Reshaping a minibinder against a Haloarculaceae chorismate mutase domain

We began with a minibinder of 67 residues whose three helices lay against a largely helical surface of the target, a chorismate mutase domain-containing protein from Haloarculaceae. All the structures and binding effects here were computed, and none was measured.

The target sequence: MERNHTKGVDVPPQTDDPTETDLEQVRASIADIDRQITELLETRTKLAKRAGELKLQSDDHDFVDEAQSDRVVERAREYAVDRDVDENVVSAAFRLFVHMGMTAEWRDRTARETTGDAPDRL

The starting binder: SSELARLARAFLYQYLAEYRREVEEMKRRGSPDARYAERSLRHLEDEIENASDEEAIIMAAILRAFL

In silico complex, binder last:
Amino acid sequence: MERNHTKGVDVPPQTDDPTETDLEQVRASIADIDRQITELLETRTKLAKRAGELKLQSDDHDFVDEAQSDRVVERAREYAVDRDVDENVVSAAFRLFVHMGMTAEWRDRTARETTGDAPDRL
Amino acid sequence: SSELARLARAFLYQYLAEYRREVEEMKRRGSPDARYAERSLRHLEDEIENASDEEAIIMAAILRAFL
């Protein structure tokens, strides 16, 4: 038995459809928001690197890092209360932002290590 | 669904495997940052292990958008 499946005849989108134009404007606004979020993530990453440098100037960092991570996520979840956003999505996003910051911290140190500002070794 | 969660966790563990390879290289060469990098790895491992299926799906979707 042969299955005849002809793709439907596609009607090209009408370029002057007002609904399509409104959709494009909304998408452009979302793209601008995404750009601003990306800029804020860069700023957050720079601050995480600075915090990591300050922690190297003291003797005890590991326990504080975990407690701070939990506080960041809980605080972000509280920001979502009474807003039109999903608290679980916000929580998951900030867990990843914390991860990004931690990763940037040690990758930045590693990059400085490999560029060889250290004195010569035998 | 359980299939979507399984695929999400597979993606997260693939990401972890690449991360772990980088950390192990730091450890092999004796990098002074290896301990902090390993702590960072274990932190993400714990986050994924303790995540519900819904959380894992969301984490995978967000992480995929950044990669």

On the binder's first helix, Tyr19 hydrogen-bonded to target Thr103 and Trp106, and Glu22 paired with target Arg107. The second helix ran past target Arg109, Trp106, Met102 and Arg95. The third laid Ile58, Ile62 and Phe66 on a hydrophobic stretch that included target Val89, Leu96 and Leu41.

The first variant combined p.Glu47Leu and p.Met59Leu, and predicted binding was stronger. Binder Glu47 had formed a salt bridge with target Arg95, but close to the like charge of target Asp70. Leucine still rested on Arg95 and also reached target Leu96, which binder Leu59 met more fully than methionine had. Less repulsion and better packing plausibly outweighed the lost bridge. This became the running best.

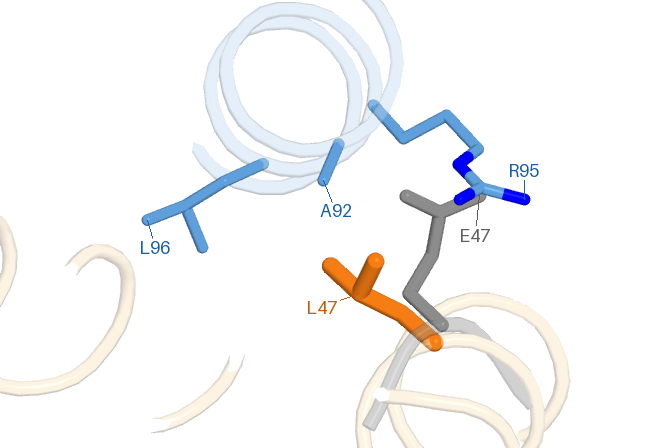
The p.Glu47Leu site, with the old side chain overlaid in gray, the new one in orange, and target Ala92, Arg95 and Leu96 in blue. Here and below, any dashes link polar atoms that lie close in one sampled model; the description keeps to bonds found in a majority of the models.

With p.Tyr15Phe, p.Glu55Tyr, p.Ile62Tyr and p.Phe66Trp, the design was far less likely to bind, by the model. Binder residue 15 lost the hydroxyl that had bonded to target His99, while larger side chains replaced those facing target Ala92, Leu96 and Leu41. Crowding was possible, but the binder could not be placed reliably enough to tell.

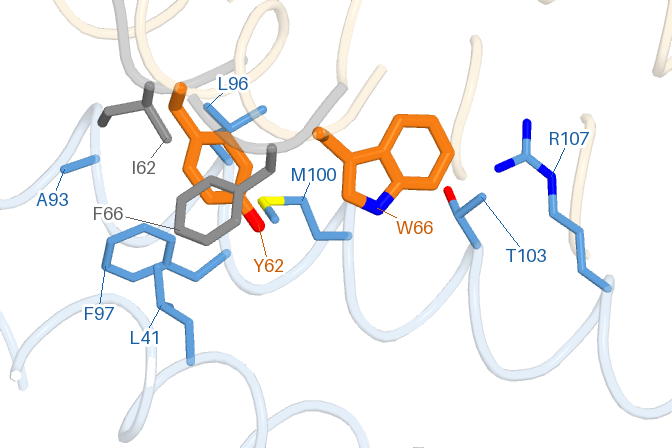
Mutations p.Ile62Tyr and p.Phe66Trp laid onto the earlier pose, near target Leu41, Leu96, Phe97 and Met100.

Next came p.Glu22Asn and p.Phe66Lys, and predicted binding was much weaker. No dependable complex emerged. Asparagine could not reproduce the salt bridge to target Arg107, and lysine brought a charge to the position facing target Leu41 and Met100, so either could have been costly.

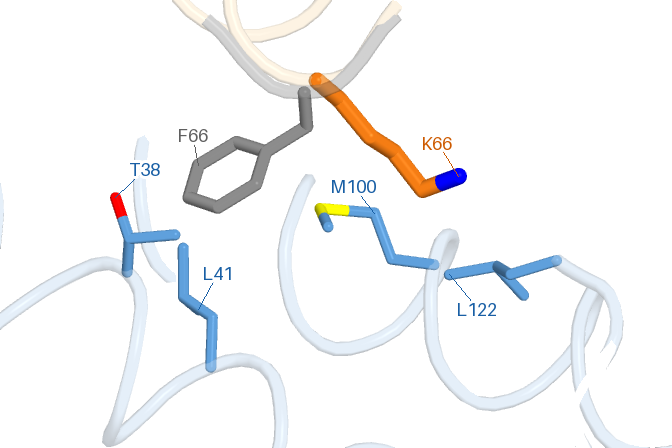
The p.Phe66Lys site with target Thr38, Leu41 and Met100.

Pairing p.Tyr36Gly with p.Ser40Asn improved the modelled interface greatly. Binder Tyr36 had leaned on target Met102, Glu105 and Trp106, whereas glycine only grazed the target loop at Phe63 and Val64. Binder Asn40 kept serine's hydrogen bond to target His99 and added bonds to that residue's backbone and to target Thr103. Removing the ring may have let the helix settle, though neither mutation was tested alone. Both were carried forward.

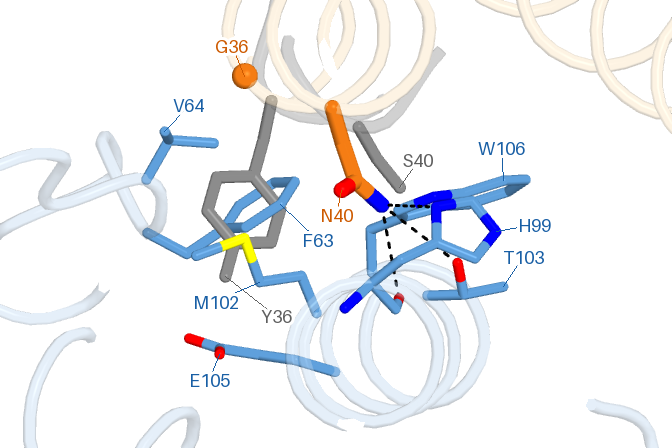
Mutations p.Ser40Asn and p.Tyr36Gly among target Phe63, Val64, His99, Met102 and Thr103.

The variant with p.Arg35Lys and p.Asn40Glu was expected to be a much weaker binder. Binder residue 35 had little contact before or after. Glu40, however, lost the asparagine's hydrogen bonds and barely reached target His99 and Met102, suggesting that this enclosed spot suited a neutral side chain better.

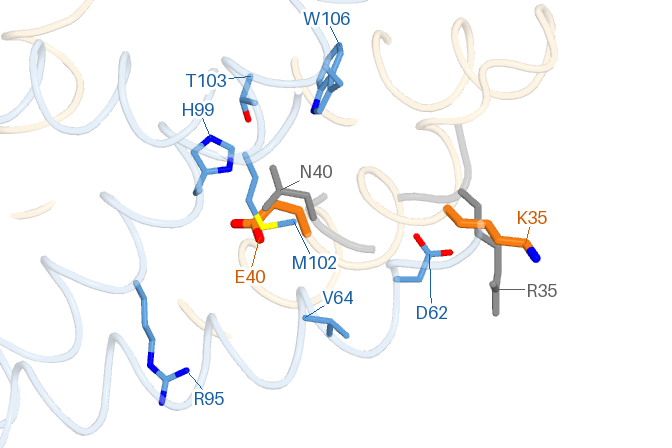
Mutations p.Asn40Glu and p.Arg35Lys with target Asp62, His99, Met102 and Thr103.

When p.Tyr19Gln, p.Asp33Ala, p.His43Gln and p.Phe66Met came together, the modelled interface deteriorated sharply. The old residues had engaged target Trp106, Arg109, Glu66 and Leu41, respectively. Alanine could not keep the salt bridge to Arg109, but without a trustworthy structure the blame could not be assigned.

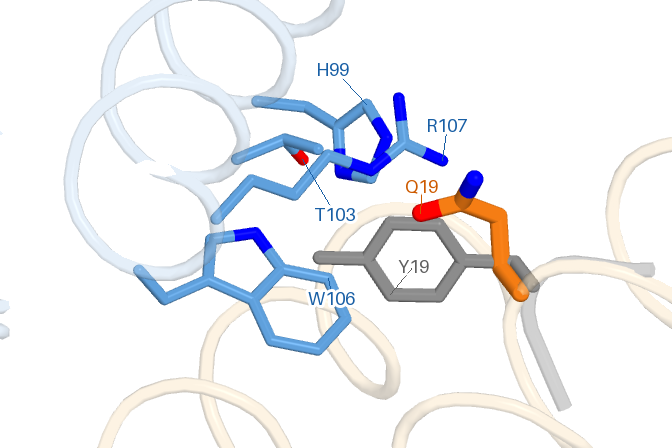
The p.Tyr19Gln site with target His99, Thr103 and Trp106.

Mutations p.Arg39Lys and p.Glu54Leu gave weaker predicted binding. Binder Lys39 preserved the salt bridge to target Asp62, and Leu54 stayed on target Val89 while removing a negative charge near target Asp86. These contacts did not explain the decline.

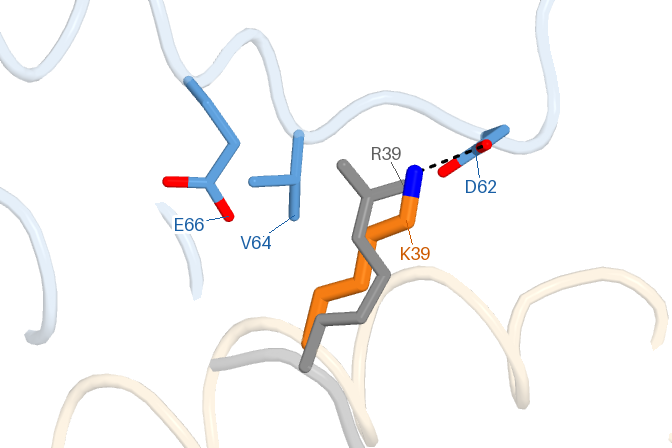
The p.Arg39Lys site with target Asp62, Val64 and Glu66.

A variant carrying p.Glu22Tyr and p.Ala37Leu was, by the model, much less likely to bind. Both original residues had touched target Trp106, and binder Glu22 had also paired with target Arg107. The new arrangement was uncertain, but extra bulk around the tryptophan and the missing charge were plausible causes.

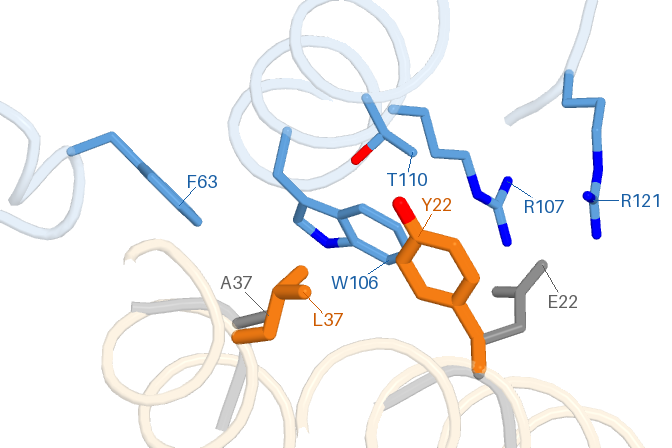
Mutations p.Glu22Tyr and p.Ala37Leu laid onto the earlier pose, beside target Phe63, Trp106 and Arg107.

With p.Asp33Asn and p.Leu47Trp, predicted binding became far weaker. Binder residue 33 traded its salt bridge to target Arg109 and its contact with target Phe63 for a hydrogen bond to target Glu113. Tryptophan at 47 still met target Ala92 and Arg95 but lost Leu96, so the larger side chain apparently fitted that patch less well.

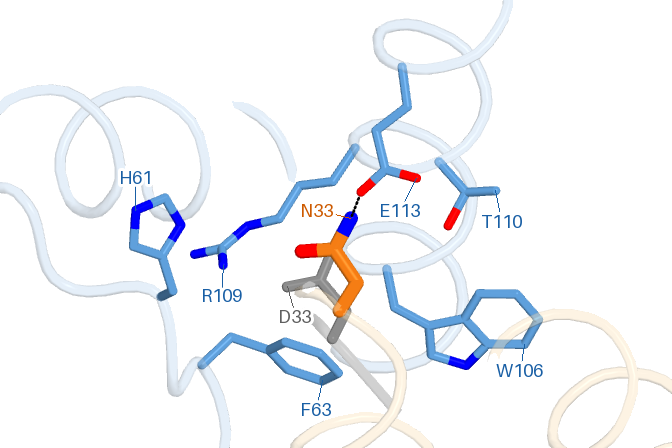
The p.Asp33Asn site with target Phe63, Arg109 and Glu113.

Then p.Asp33Met and p.Leu63Trp were introduced, and the modelled interface deteriorated severely. The binder found no convincing position. Methionine had no charge to offer target Arg109, and tryptophan may have been too large where leucine had rested on target Leu96.

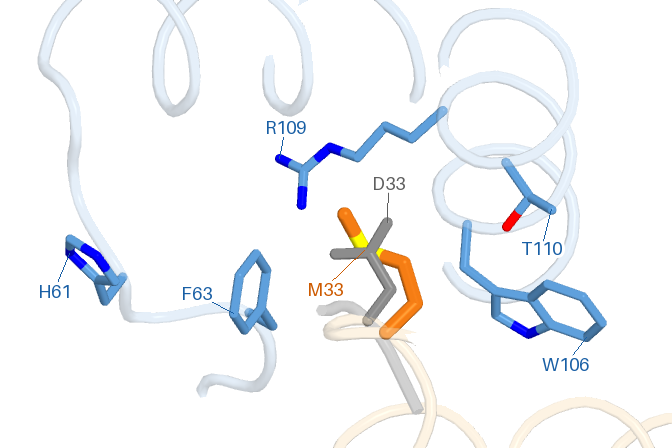
The p.Asp33Met site with target Phe63, Trp106 and Arg109.

Combining p.Tyr19Gln, p.Asn40Leu, p.Glu55Ala and p.Ala65Leu produced what was expected to be a stronger binder. Binder Gln19 hydrogen-bonded to target His99 and Thr103, the partners that residue 40 gave up on becoming leucine. Leu40 packed against target His99, Met102 and Trp106, the last previously covered by binder Tyr19. The two positions seemed to have exchanged polar and hydrophobic duties. Meanwhile, binder Ala55 largely withdrew from target Val89 and Ala92, and Leu65 made new contact with target Asp34 and Ile37. All four mutations entered the running best.

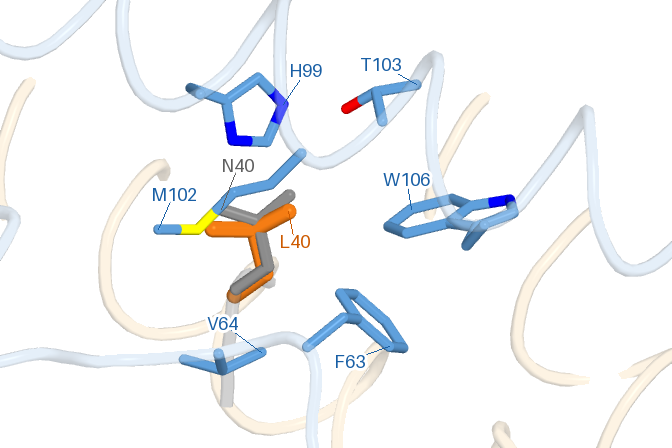
The p.Asn40Leu site with target His99, Met102, Thr103 and Trp106.

For p.Pro32Ala, p.Gly36Tyr, p.Leu40Ser and p.Leu59Phe, predicted binding was much weaker. This variant restored the binder's starting residues at 36 and 40 and enlarged the side chain facing target Ala92 and Leu96. Its contacts could not be established, although the outcome agreed with the earlier gain from replacing that tyrosine and serine.

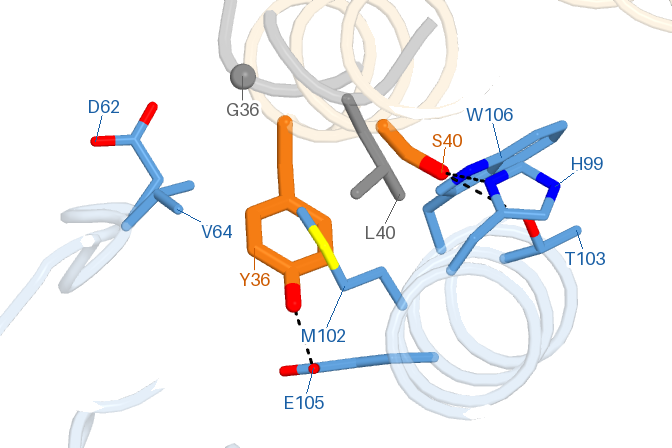
Mutations p.Leu40Ser and p.Gly36Tyr with target His99, Met102, Glu105 and Trp106.

Another variant joined p.Gly36Tyr to p.Ser52Asp, p.Leu65Ala and p.Phe66Leu, and the model judged it far less likely to bind. Its placement was unreliable. Binder residue 52 had made no lasting contact, but 65 and 66 had covered target Ile37 and Leu41, and both became smaller. Reduced packing there, or the returning bulk at 36, could have been responsible.

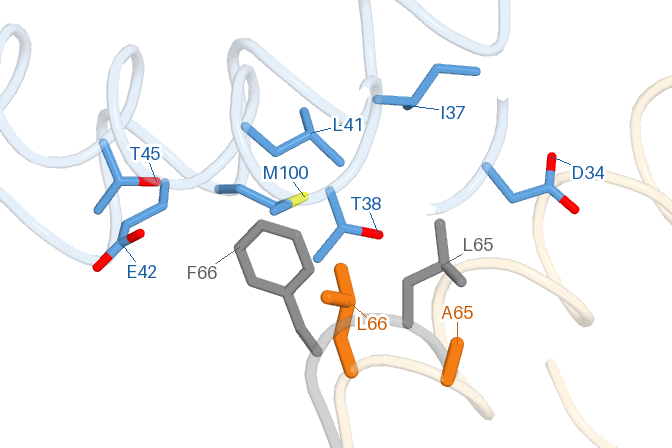
Mutations p.Phe66Leu and p.Leu65Ala with target Asp34, Ile37, Leu41 and Met100.

After p.Asp33Ser and p.Leu63Lys, the modelled interface deteriorated greatly. No clear binding arrangement remained. Serine removed the charge that had paired with target Arg109, and lysine replaced a leucine lying on target Leu96 and Met100, where shielding a charge from water would probably be expensive.

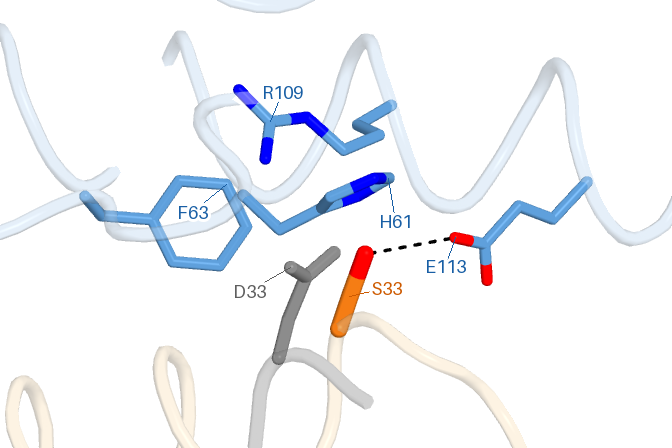
The p.Asp33Ser site with target Phe63, Arg109 and Glu113.

The combination of p.Asp33Asn, p.Ala55Glu, p.Ala60Met and p.Leu65Met was expected to be a far weaker binder. It removed the charge facing target Arg109 and altered the residue on target Asp34 and Ile37, while binder positions 55 and 60 had made little or no contact. The complex was too uncertain to single out a cause.

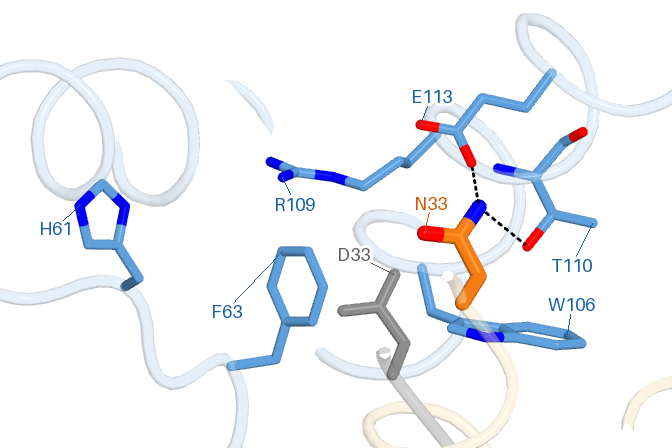
Mutation p.Asp33Asn beside target Phe63, Trp106, Arg109 and Glu113.

With p.Pro32Lys, p.Asp33Ser, p.Arg35Pro and p.Phe66Met, the modelled interface improved. The salt bridge to target Arg109 disappeared, but binder Ser31 and the backbone of Lys32 now hydrogen-bonded to target Glu113. Binder Pro35, like the arginine before it, made no steady contact and may have helped shape the nearby turn. Met66 retained target Leu41 and Met100 and added Thr38. Both Ser33 and Met66 had appeared in rejected variants, so the accompanying mutations evidently mattered. This became the running best.

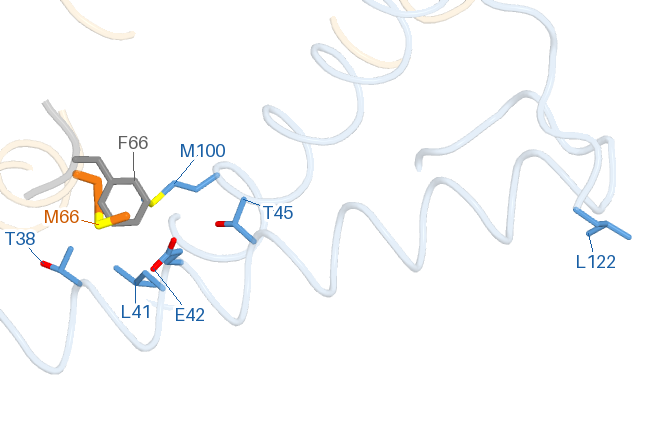
The p.Phe66Met site with target Thr38, Leu41 and Met100.

Mutations p.Ser31His and p.Leu47Arg made predicted binding much weaker. The new contacts could not be trusted, but histidine may have disturbed the hydrogen bond to target Glu113. Arginine also put a positive charge where leucine had fitted against target Ala92, Leu96 and the positively charged Arg95.

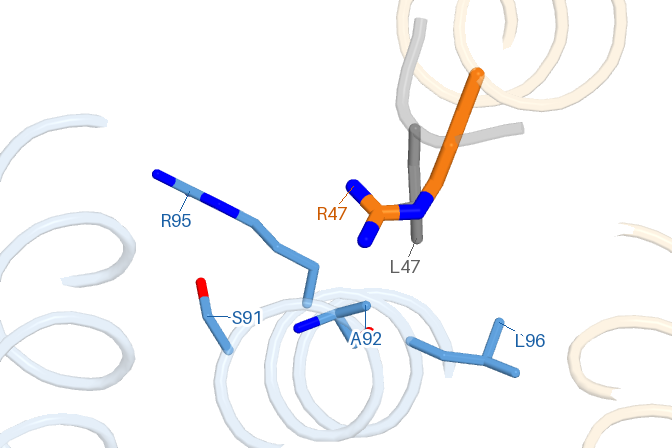
The p.Leu47Arg site with target Ala92, Arg95 and Leu96.

The best design overall therefore carried p.Tyr19Gln, p.Pro32Lys, p.Asp33Ser, p.Arg35Pro, p.Tyr36Gly, p.Ser40Leu, p.Glu47Leu, p.Glu55Ala, p.Met59Leu, p.Ala65Leu and p.Phe66Met. Its predicted binding was far stronger than that of the starting design, and its interface was modelled with confidence.

Its sequence: SSELARLARAFLYQYLAEQRREVEEMKRRGSKSAPGAERLLRHLEDLIENASDEAAIILAAILRLML

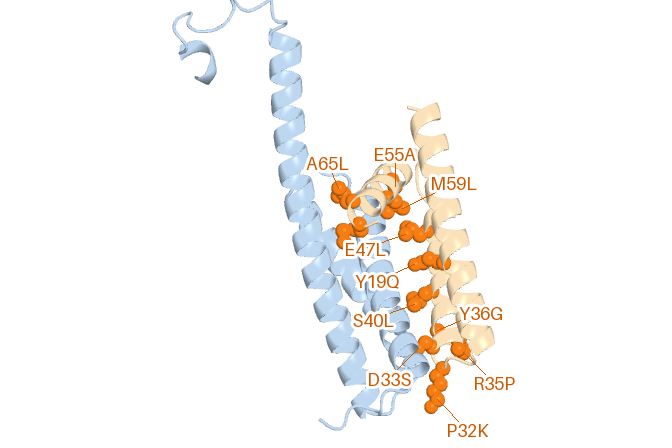
The whole final complex, with the target in pale blue, the binder in pale orange and the side chains that differ from the start as orange spheres.

So what did this target want from a binder? The predictions favored moderately sized hydrophobic side chains at binder positions 47, 59, 62 and 63 around target Leu96, extended by Leu65 and Met66 toward target Asp34 and Leu41. Around target His99, Thr103 and Trp106, they favored neutral hydrogen bonding together with hydrophobic cover, best supplied by binder Gln19 and Leu40, with small residues at 36 and 37. At the polar edges, they favored designs that kept binder Glu22 against target Arg107 and binder Arg39 against target Asp62, and that anchored binder residues 31 to 33 to either target Arg109 or Glu113.

The predictions went against variants with charges at binder positions 40, 47, 63 or 66, tyrosine at 36, or new aromatic bulk along the hydrophobic stretch. Because mutations always came in groups, these preferences were best supported in the combinations tried.